Side chain by side chain: a nanobody against a GIY-YIG protein

The target is a GIY-YIG domain-containing protein, or possibly one domain of it: MYYVYFLKSIKDGKLYIGSTPDLKKRFRQHQQGQSKATKSRRPFKLIYYEAYSHKDDAKAREKFYKTGWGKNHMNKHLPKTLLS

The starting binder is a nanobody, numbered sequentially along its chain: EVQVVESGGGLVQPGGSLRLSCAASGFTLSSDDGILGWYRQAPGNQHERVAVIYAAGDTEYPDSVKGRFTISRDNAKNTGYLQMNSLKSEDTAVYYCAALVITENGRTYWGQGTQVTVSS

Computed backbone of the complex, before any changes:
């Protein structure tokens, strides 16, 4: 399975969106400072994920969430999750 | 019953030292799964993070306390610490510990706070 996930920074309150085949391992890597993109924004809360059987579908979904249409979609369908 | 409890606050003169403790109960805080932070709030102000120790053991401090405050933890005692040296009147606040559990998707447990007052 391949995951698309949302992290919420406790430091800045903003999202980080990524994809991975191993969600538990990747979340630990973020929290341990092993990602340059997130190291300075630690610590994080894992607030949402989706699972796909194909890597390319997960990558396409990650790209979608990083667009203006993806942001509108998440605000419309995940309002409580995004405020958590 | 999961909780964290602060202790060690009190009244101290400027230039003095205090050591705060953060005891965790109802869950196991470890260096691999836990991230410990100390925050403070003075009346009329927002919470300010004054120290954090991450799972890998690296630490961060804001410039306002860097060199004076030291965060640590003792995983065998399930307890975190904040050593505060060279205290100033502007350090007067309620101090809170926060424990984040990586295996609980980053769920964070906050204590009730301990008062630190720096006054001559």
């Amino acid at each position: 399975m391949y995951y698309v996930y949302f992290l919420k920074s406790i430091k800045d309150g903003k999202l980080y969106i990524g994809s991975t085949p191993d969600l538990k391992k990747r979340f630990r890597q973020h929290q341990q400072g092993q990602s340059k993109a997130t190291k300075s924004r630690r610590p994080f809360k894992l607030i949402y994920y989706e699972a796909y059987s194909h890597k390319d579908d997960a990558k396409a979904r990650e790209k979608f969430y990083k667009t203006g249409w993806g942001k509108n979609h998440m605000n419309k369908h995940l309002p409580k999750t995004l405020l958590s | 019953e999961v909780q964290v409890v602060e202790s060690g606050g009190g009244l101290v003169q400027p230039g003095g030292s205090l050591r705060l403790s953060c005891a965790a109960s109802g869950f196991t805080l470890s260096s691999d799964d836990g991230i410990l932070g100390w925050y403070r709030q003075a009346p009329g102000n927002q919470h300010e993070r004054v120290a954090v120790i991450y799972a890998a053991g690296d630490t961060e401090y804001p410039d306002s306390v860097k060199g004076r405050f030291t965060i640590s933890r003792d995983n065998a005692k399930n307890t975190g610490y904040l050593q505060m040296n060279s205290l100033k009147s502007e350090d007067t606040a309620v101090y809170y510990c926060a424990a984040l559990v990586i295996t609980e998707n980053g769920r964070t447990y906050w204590g009730q706070g301990t008062q630190v007052t720096v006054s001559s």

Every structure and every effect on binding here comes from computation rather than measurement.

What happens with G106Y, in the binder's CDR3 loop? In the starting design, our first incumbent, G106 just grazes the target's I10, F27, Q31, F44 and K45.

Result: The variant ranks far worse and has no reliable bound structure. Glycine has no side chain, so the loop probably lies too close to the target here to admit a tyrosine ring.

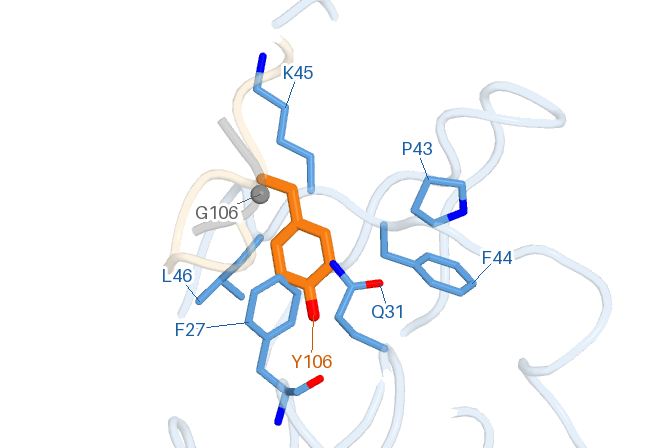
G106Y laid onto the incumbent's pose, with the old residue in gray, the new one in orange, and target residues including F27, Q31 and F44 in blue. These views use one predicted model apiece and draw its polar contacts as dashes; a bond that most other predictions lack is treated as absent in the text.

How do two aromatic changes in CDR3, I102Y and G106F, fare together? The binder's I102 rests against target F27 and Q31, which G106 also skims.

Result: The pair is predicted to be very harmful, and the binder cannot be placed with confidence. Crowding around target F27 is plausible, though either ring could be responsible.

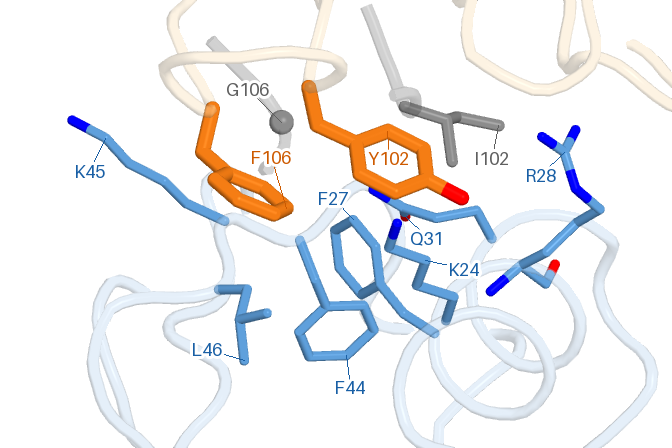
I102Y and G106F overlaid on the incumbent's pose, near target F27, R28, Q31 and F44.

What about D33N with N105I? In CDR1, D33 forms a salt bridge with target R28. In CDR3, N105 lies against target L46, and their backbones share a hydrogen bond.

Result: This is expected to be a much weaker binder, with no dependable pose. Asparagine lacks the charge a salt bridge needs, and isoleucine may disturb the backbone pairing, but the two effects cannot be separated.

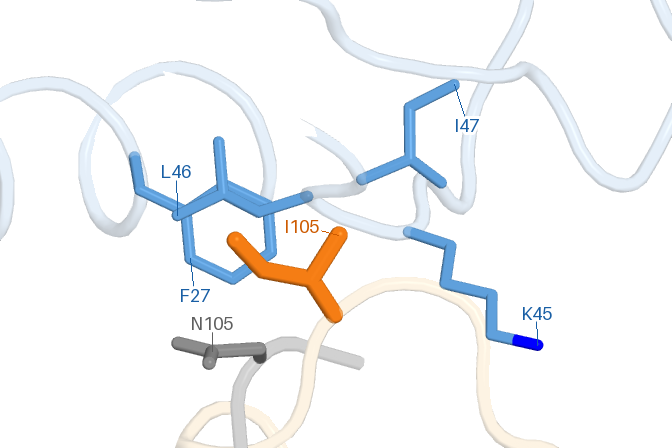
N105I set onto the incumbent's pose beside target F27, K45, L46 and I47.

What if two side chains shrink, through I35V and N105S? The binder's I35, in CDR1, contacts target Q31 and P43, while N105 pairs with target L46.

Result: Together they are predicted to diminish binding sharply, leaving the structure of the complex uncertain. Shorter side chains may leave gaps at either site.

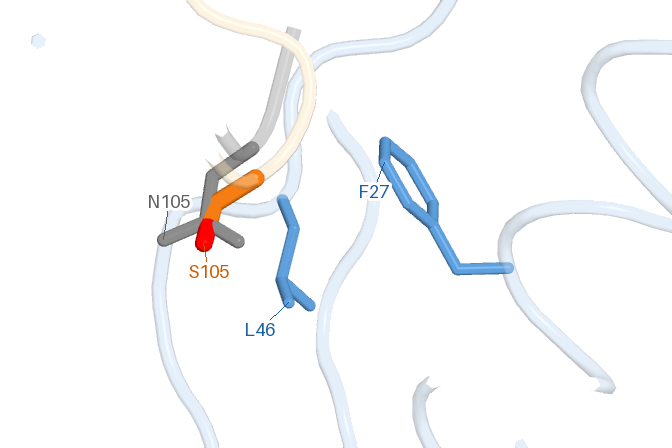
N105S with target F27 and L46.

How does the binder respond to D58N plus T103I? D58 in CDR2 makes a salt bridge with target R42, and T103 in CDR3 only brushes target R28.

Result: The variant ranks far worse, and no convincing pose emerges. Removing the negative charge opposite R42 is a natural suspect, although the larger, nonpolar residue at 103 could also contribute.

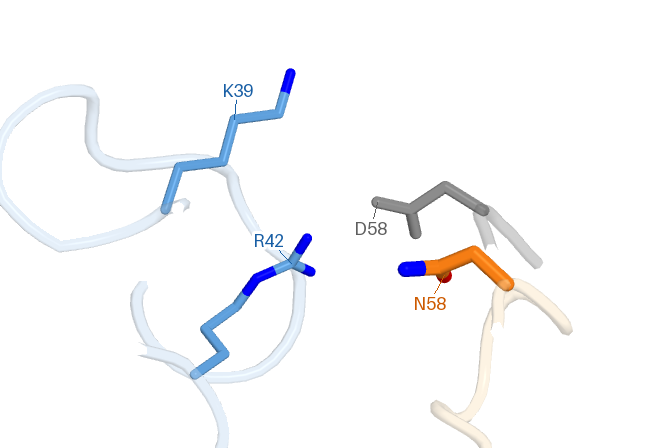
D58N with target K39 and R42.

What does removing a hydroxyl do, in Y54F? This CDR2 tyrosine leans on target R42 and hydrogen bonds to its backbone.

Result: The change is predicted to boost binding, and the variant becomes the incumbent. F54 loses the hydrogen bond but stays against R42. Elsewhere, binder E60 gains a salt bridge with target K11, and binder I102 reaches target R28. The ring seems to matter more than its hydroxyl, whose removal may let the binder settle a little differently.

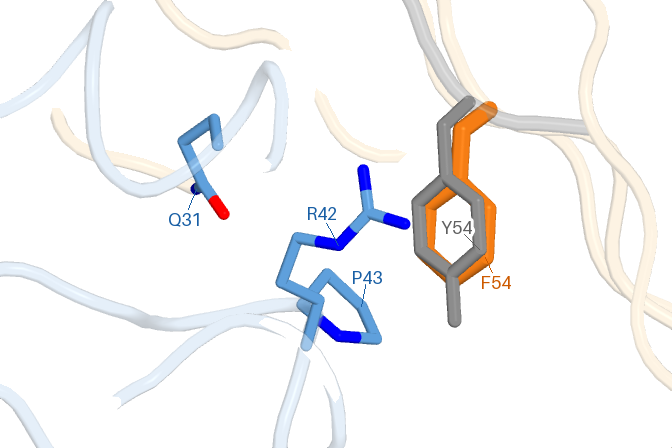
Y54F with target Q31, R42 and P43.

What does N105T do on its own? The binder's asparagine sits against target L46, with a hydrogen bond between their main chains.

Result: Threonine is predicted to be very harmful, and the binder's placement becomes unreliable. Although any ordinary backbone could make that bond, the side chain influences its geometry. Threonine branches right next to the backbone and may disfavor the shape this loop needs.

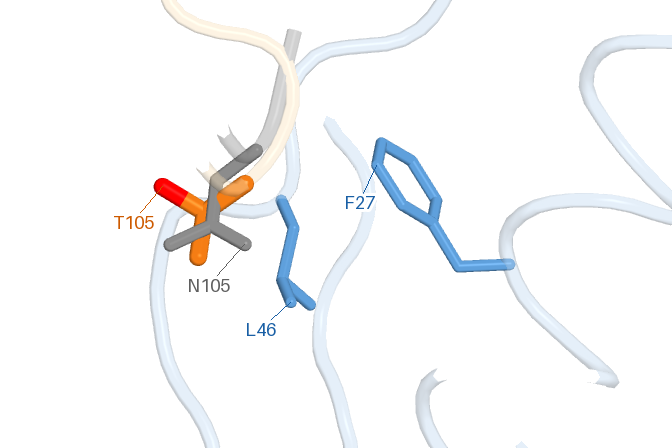
N105T beside target F27 and L46.

How does an aliphatic side chain fare in G106I? The incumbent's glycine makes glancing contact with target F27, Q31, F44 and K45.

Result: A much weaker binder is expected, without a trustworthy pose. Isoleucine shares tyrosine's fate, suggesting either a lack of room or a backbone conformation that glycine adopts most easily.

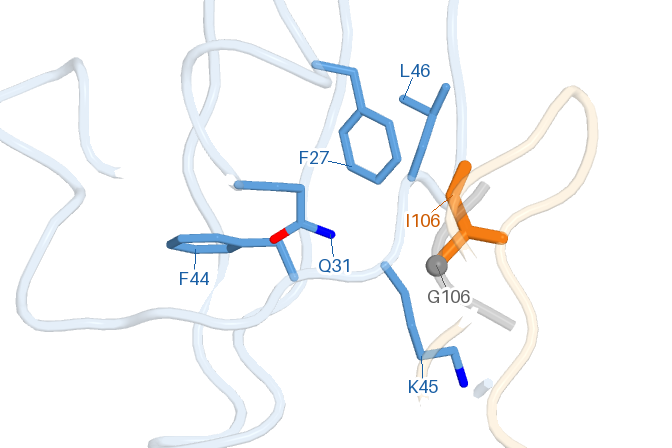
G106I overlaid on the incumbent's pose among target F27, Q31, F44, K45 and L46.

What comes of T108V, which trades a hydroxyl for a methyl group? T108, in CDR3, lightly touches target I10.

Result: The variant ranks better and takes over as incumbent, carrying Y54F with it. V108 still only grazes I10, and binder I102 loses its contact with target R28, so the contacts do not explain the gain. A nonpolar side chain may simply be a better neighbor for isoleucine.

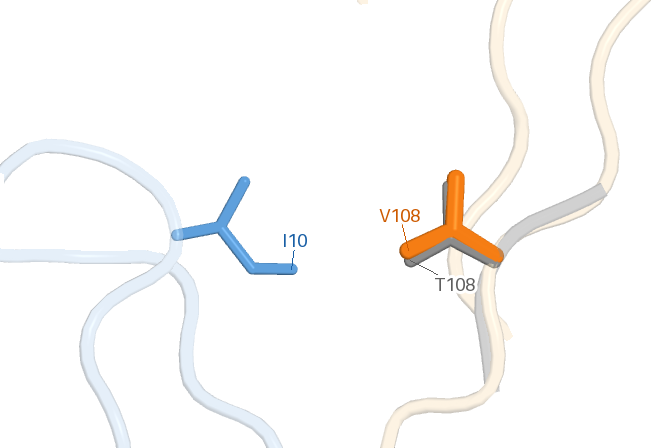
T108V next to target I10.

What about A55V together with L100V? A55 in CDR2 has no consistent contact with the target, while L100 in CDR3 rests on target P43.

Result: The pair is predicted to be harmless but brings no clear benefit, so the incumbent stays. V55 brushes target Q32, V100 meets both I10 and P43, and binder V108 settles against I10. The salt bridge from binder E60 to target K11 disappears. These gains and losses may roughly cancel.

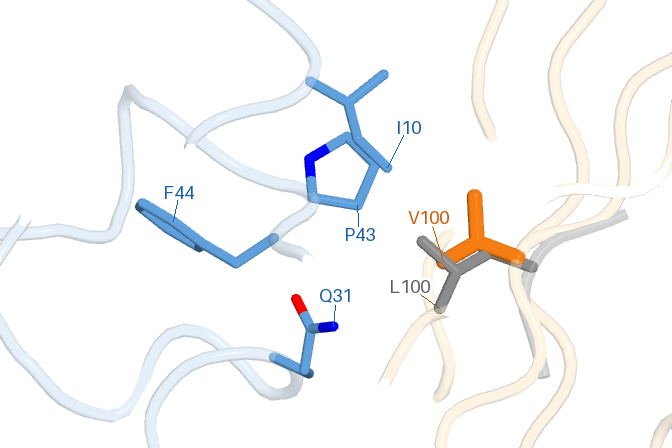
L100V with target I10, Q31, P43 and F44.

What happens when position 54 turns polar, in F54Q? The incumbent's phenylalanine lies against target R42 and P43.

Result: The change is predicted to diminish binding greatly, and no pose is well supported. Arginine and proline both associate favorably with flat aromatic faces, which a flexible glutamine probably cannot imitate.

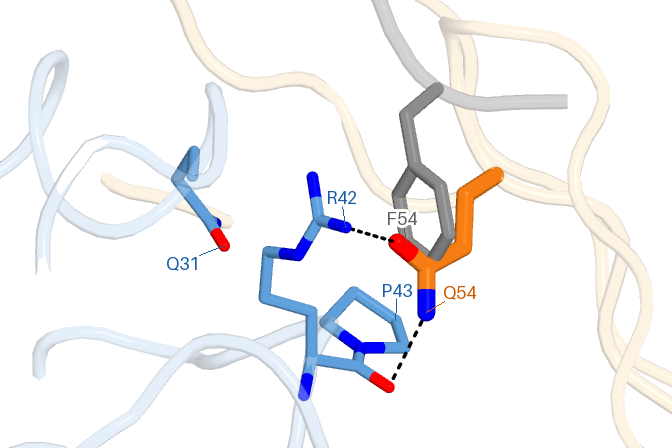
F54Q near target Q31, R42 and P43.

How does G106F behave without an accompanying change? The binder's glycine skims target I10, F27, Q31, F44 and K45.

Result: It ranks far worse, with the bound arrangement unresolved. Phenylalanine at 106 is thus enough to spoil the prediction without I102Y, consistent with a site too tight for a bulky residue.

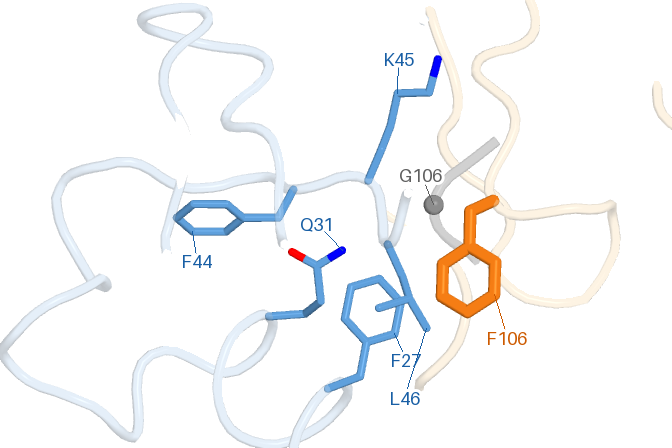
G106F laid onto the incumbent's pose near target F27, Q31, F44, K45 and L46.

What does a small polar residue do in L100S? The binder's leucine supplies a nonpolar contact to target P43.

Result: This variant is expected to be a far weaker binder. S100 still touches P43, and binder R49 and V108 gain contacts with target K11 and I10, respectively. However, the salt bridge between binder D33 and target R28 is gone. That loss, along with a hydroxyl in nonpolar surroundings, may outweigh the added contacts.

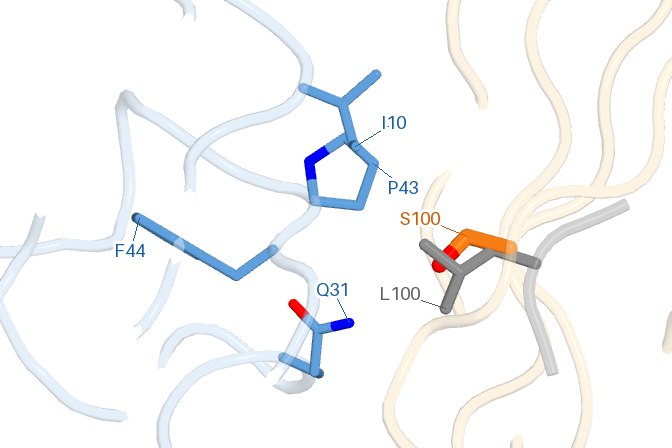
L100S among target I10, Q31, P43 and F44.

And what of L100V by itself? It shortens the binder's leucine at target P43 while keeping the position hydrophobic.

Result: The variant ranks about the same and is not carried forward. V100 keeps P43 and adds target I10. Set beside serine, this suggests that nonpolar character matters more here than exact length.

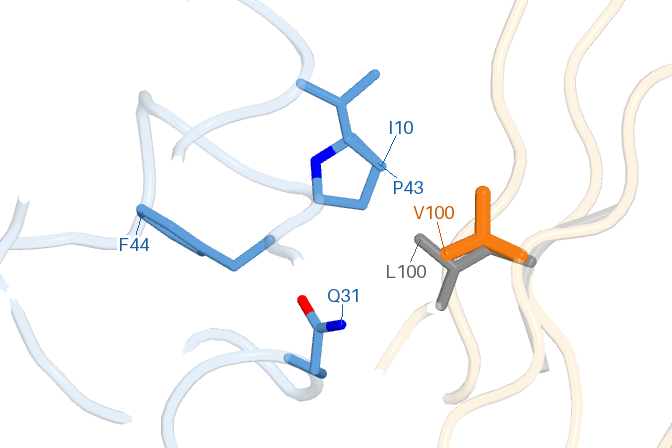
L100V beside target I10, Q31, P43 and F44.

What happens with F54I, which swaps a ring for a branched hydrophobic side chain? The binder's F54, in CDR2, rests on target R42 and P43.

Result: Isoleucine is predicted to diminish binding severely, and the binder's position on the target becomes uncertain. With glutamine also faring badly, this suggests that hydrophobicity alone is not enough, and that the site prefers the broad, flat face shared by phenylalanine and tyrosine.

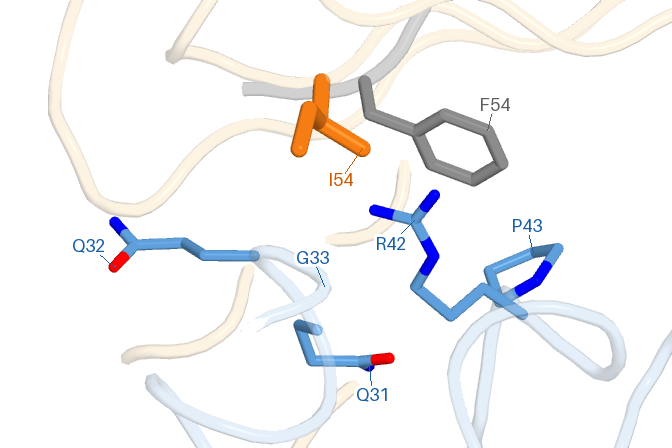
F54I with target Q31, Q32, G33, R42 and P43.

How do E60Y and N105M perform as a pair? E60 in CDR2 holds a salt bridge with target K11, and N105 maintains its contact and backbone hydrogen bond with target L46.

Result: The combination is predicted to be very harmful and yields no credible pose. Tyrosine cannot supply glutamate's charge, and methionine may fit the loop poorly, but neither change is tested alone.

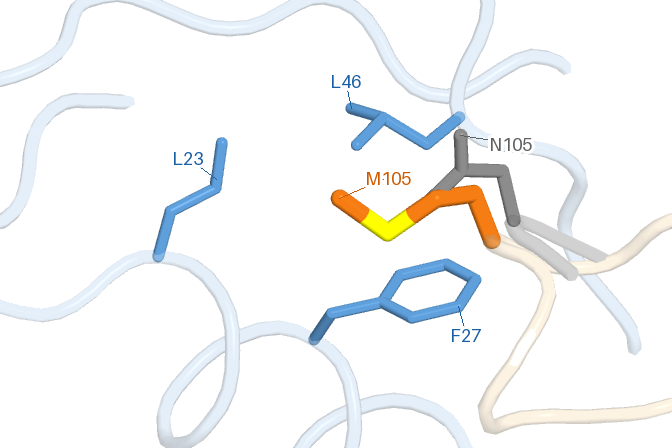
N105M with target L23, F27 and L46.

What follows from combining G34V with L100V? G34, in CDR1, makes no lasting contact with the target, and L100 sits on target P43.

Result: The pair is predicted to be helpful and joins Y54F and T108V in a new incumbent. V100 touches target I10 and P43, binder V108 closes onto I10, and binder E60 loses its bridge to target K11. V34 still has no steady partner. The same shifts accompany A55V with L100V, so they do not explain the improvement. Since L100V alone is neutral, G34V appears to help, at least alongside V100, perhaps by stiffening CDR1.

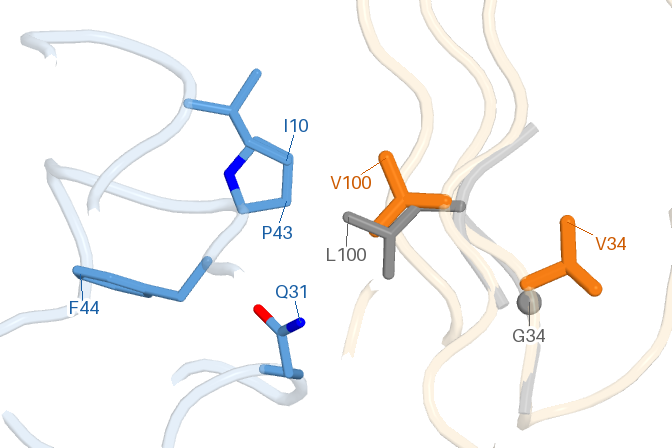
G34V and L100V with target I10, Q31, P43 and F44.

What does an aromatic ring do in N105F? The incumbent's asparagine lies against target L46, paired with it backbone to backbone.

Result: The change is predicted to be harmless, ranking about level, and the incumbent keeps its asparagine. F105 preserves the backbone hydrogen bond and contacts target K24 and F27 as well as L46. Size alone therefore seems not to be threonine's problem. Phenylalanine, like asparagine, branches farther from the backbone and ends in a flat group, which may suit this position.

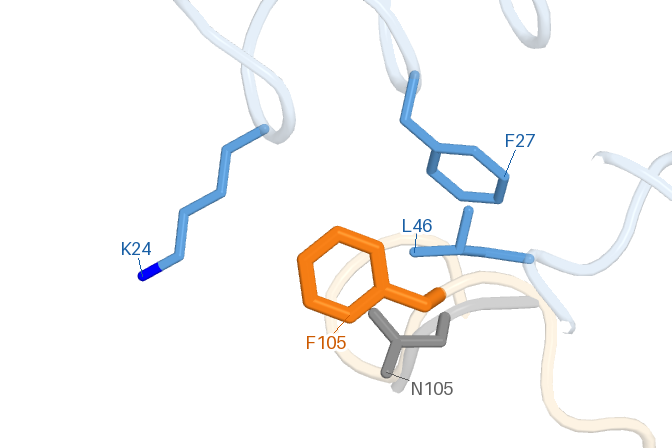
N105F with target K24, F27 and L46.

The best design overall carries G34V, Y54F, L100V and T108V. It ranks far better than the start, and its interface is predicted with confidence.

Its sequence is: EVQVVESGGGLVQPGGSLRLSCAASGFTLSSDDVILGWYRQAPGNQHERVAVIFAAGDTEYPDSVKGRFTISRDNAKNTGYLQMNSLKSEDTAVYYCAAVVITENGRVYWGQGTQVTVSS

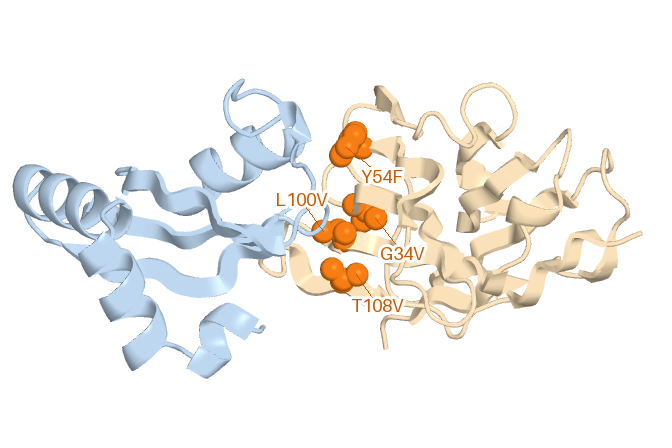
The whole final complex, with the target in pale blue, the binder in pale orange, and side chains that differ from the start as orange spheres.

For this target, the predictions favor compact hydrophobic contacts supported by acidic residues. Binder I35 and V100 cover target P43, V100 and V108 meet target I10, and I102 lies against the helix bearing F27, R28 and Q31. Binder D33 and D58 pair with target R28 and R42 and look worth keeping, although each is replaced only alongside another change. The salt bridge to target K11 appears dispensable.

The predictions also favor phenylalanine at binder position 54 against target R42, leucine or valine at 100, valine at 108, and valine at 34 in company with V100. Position 105 should preserve the backbone hydrogen bond to target L46, as asparagine and phenylalanine do. The choices to avoid are threonine at 105, serine at 100, giving up the ring at 54, and adding bulk at 106, where glycine outranks every replacement tried.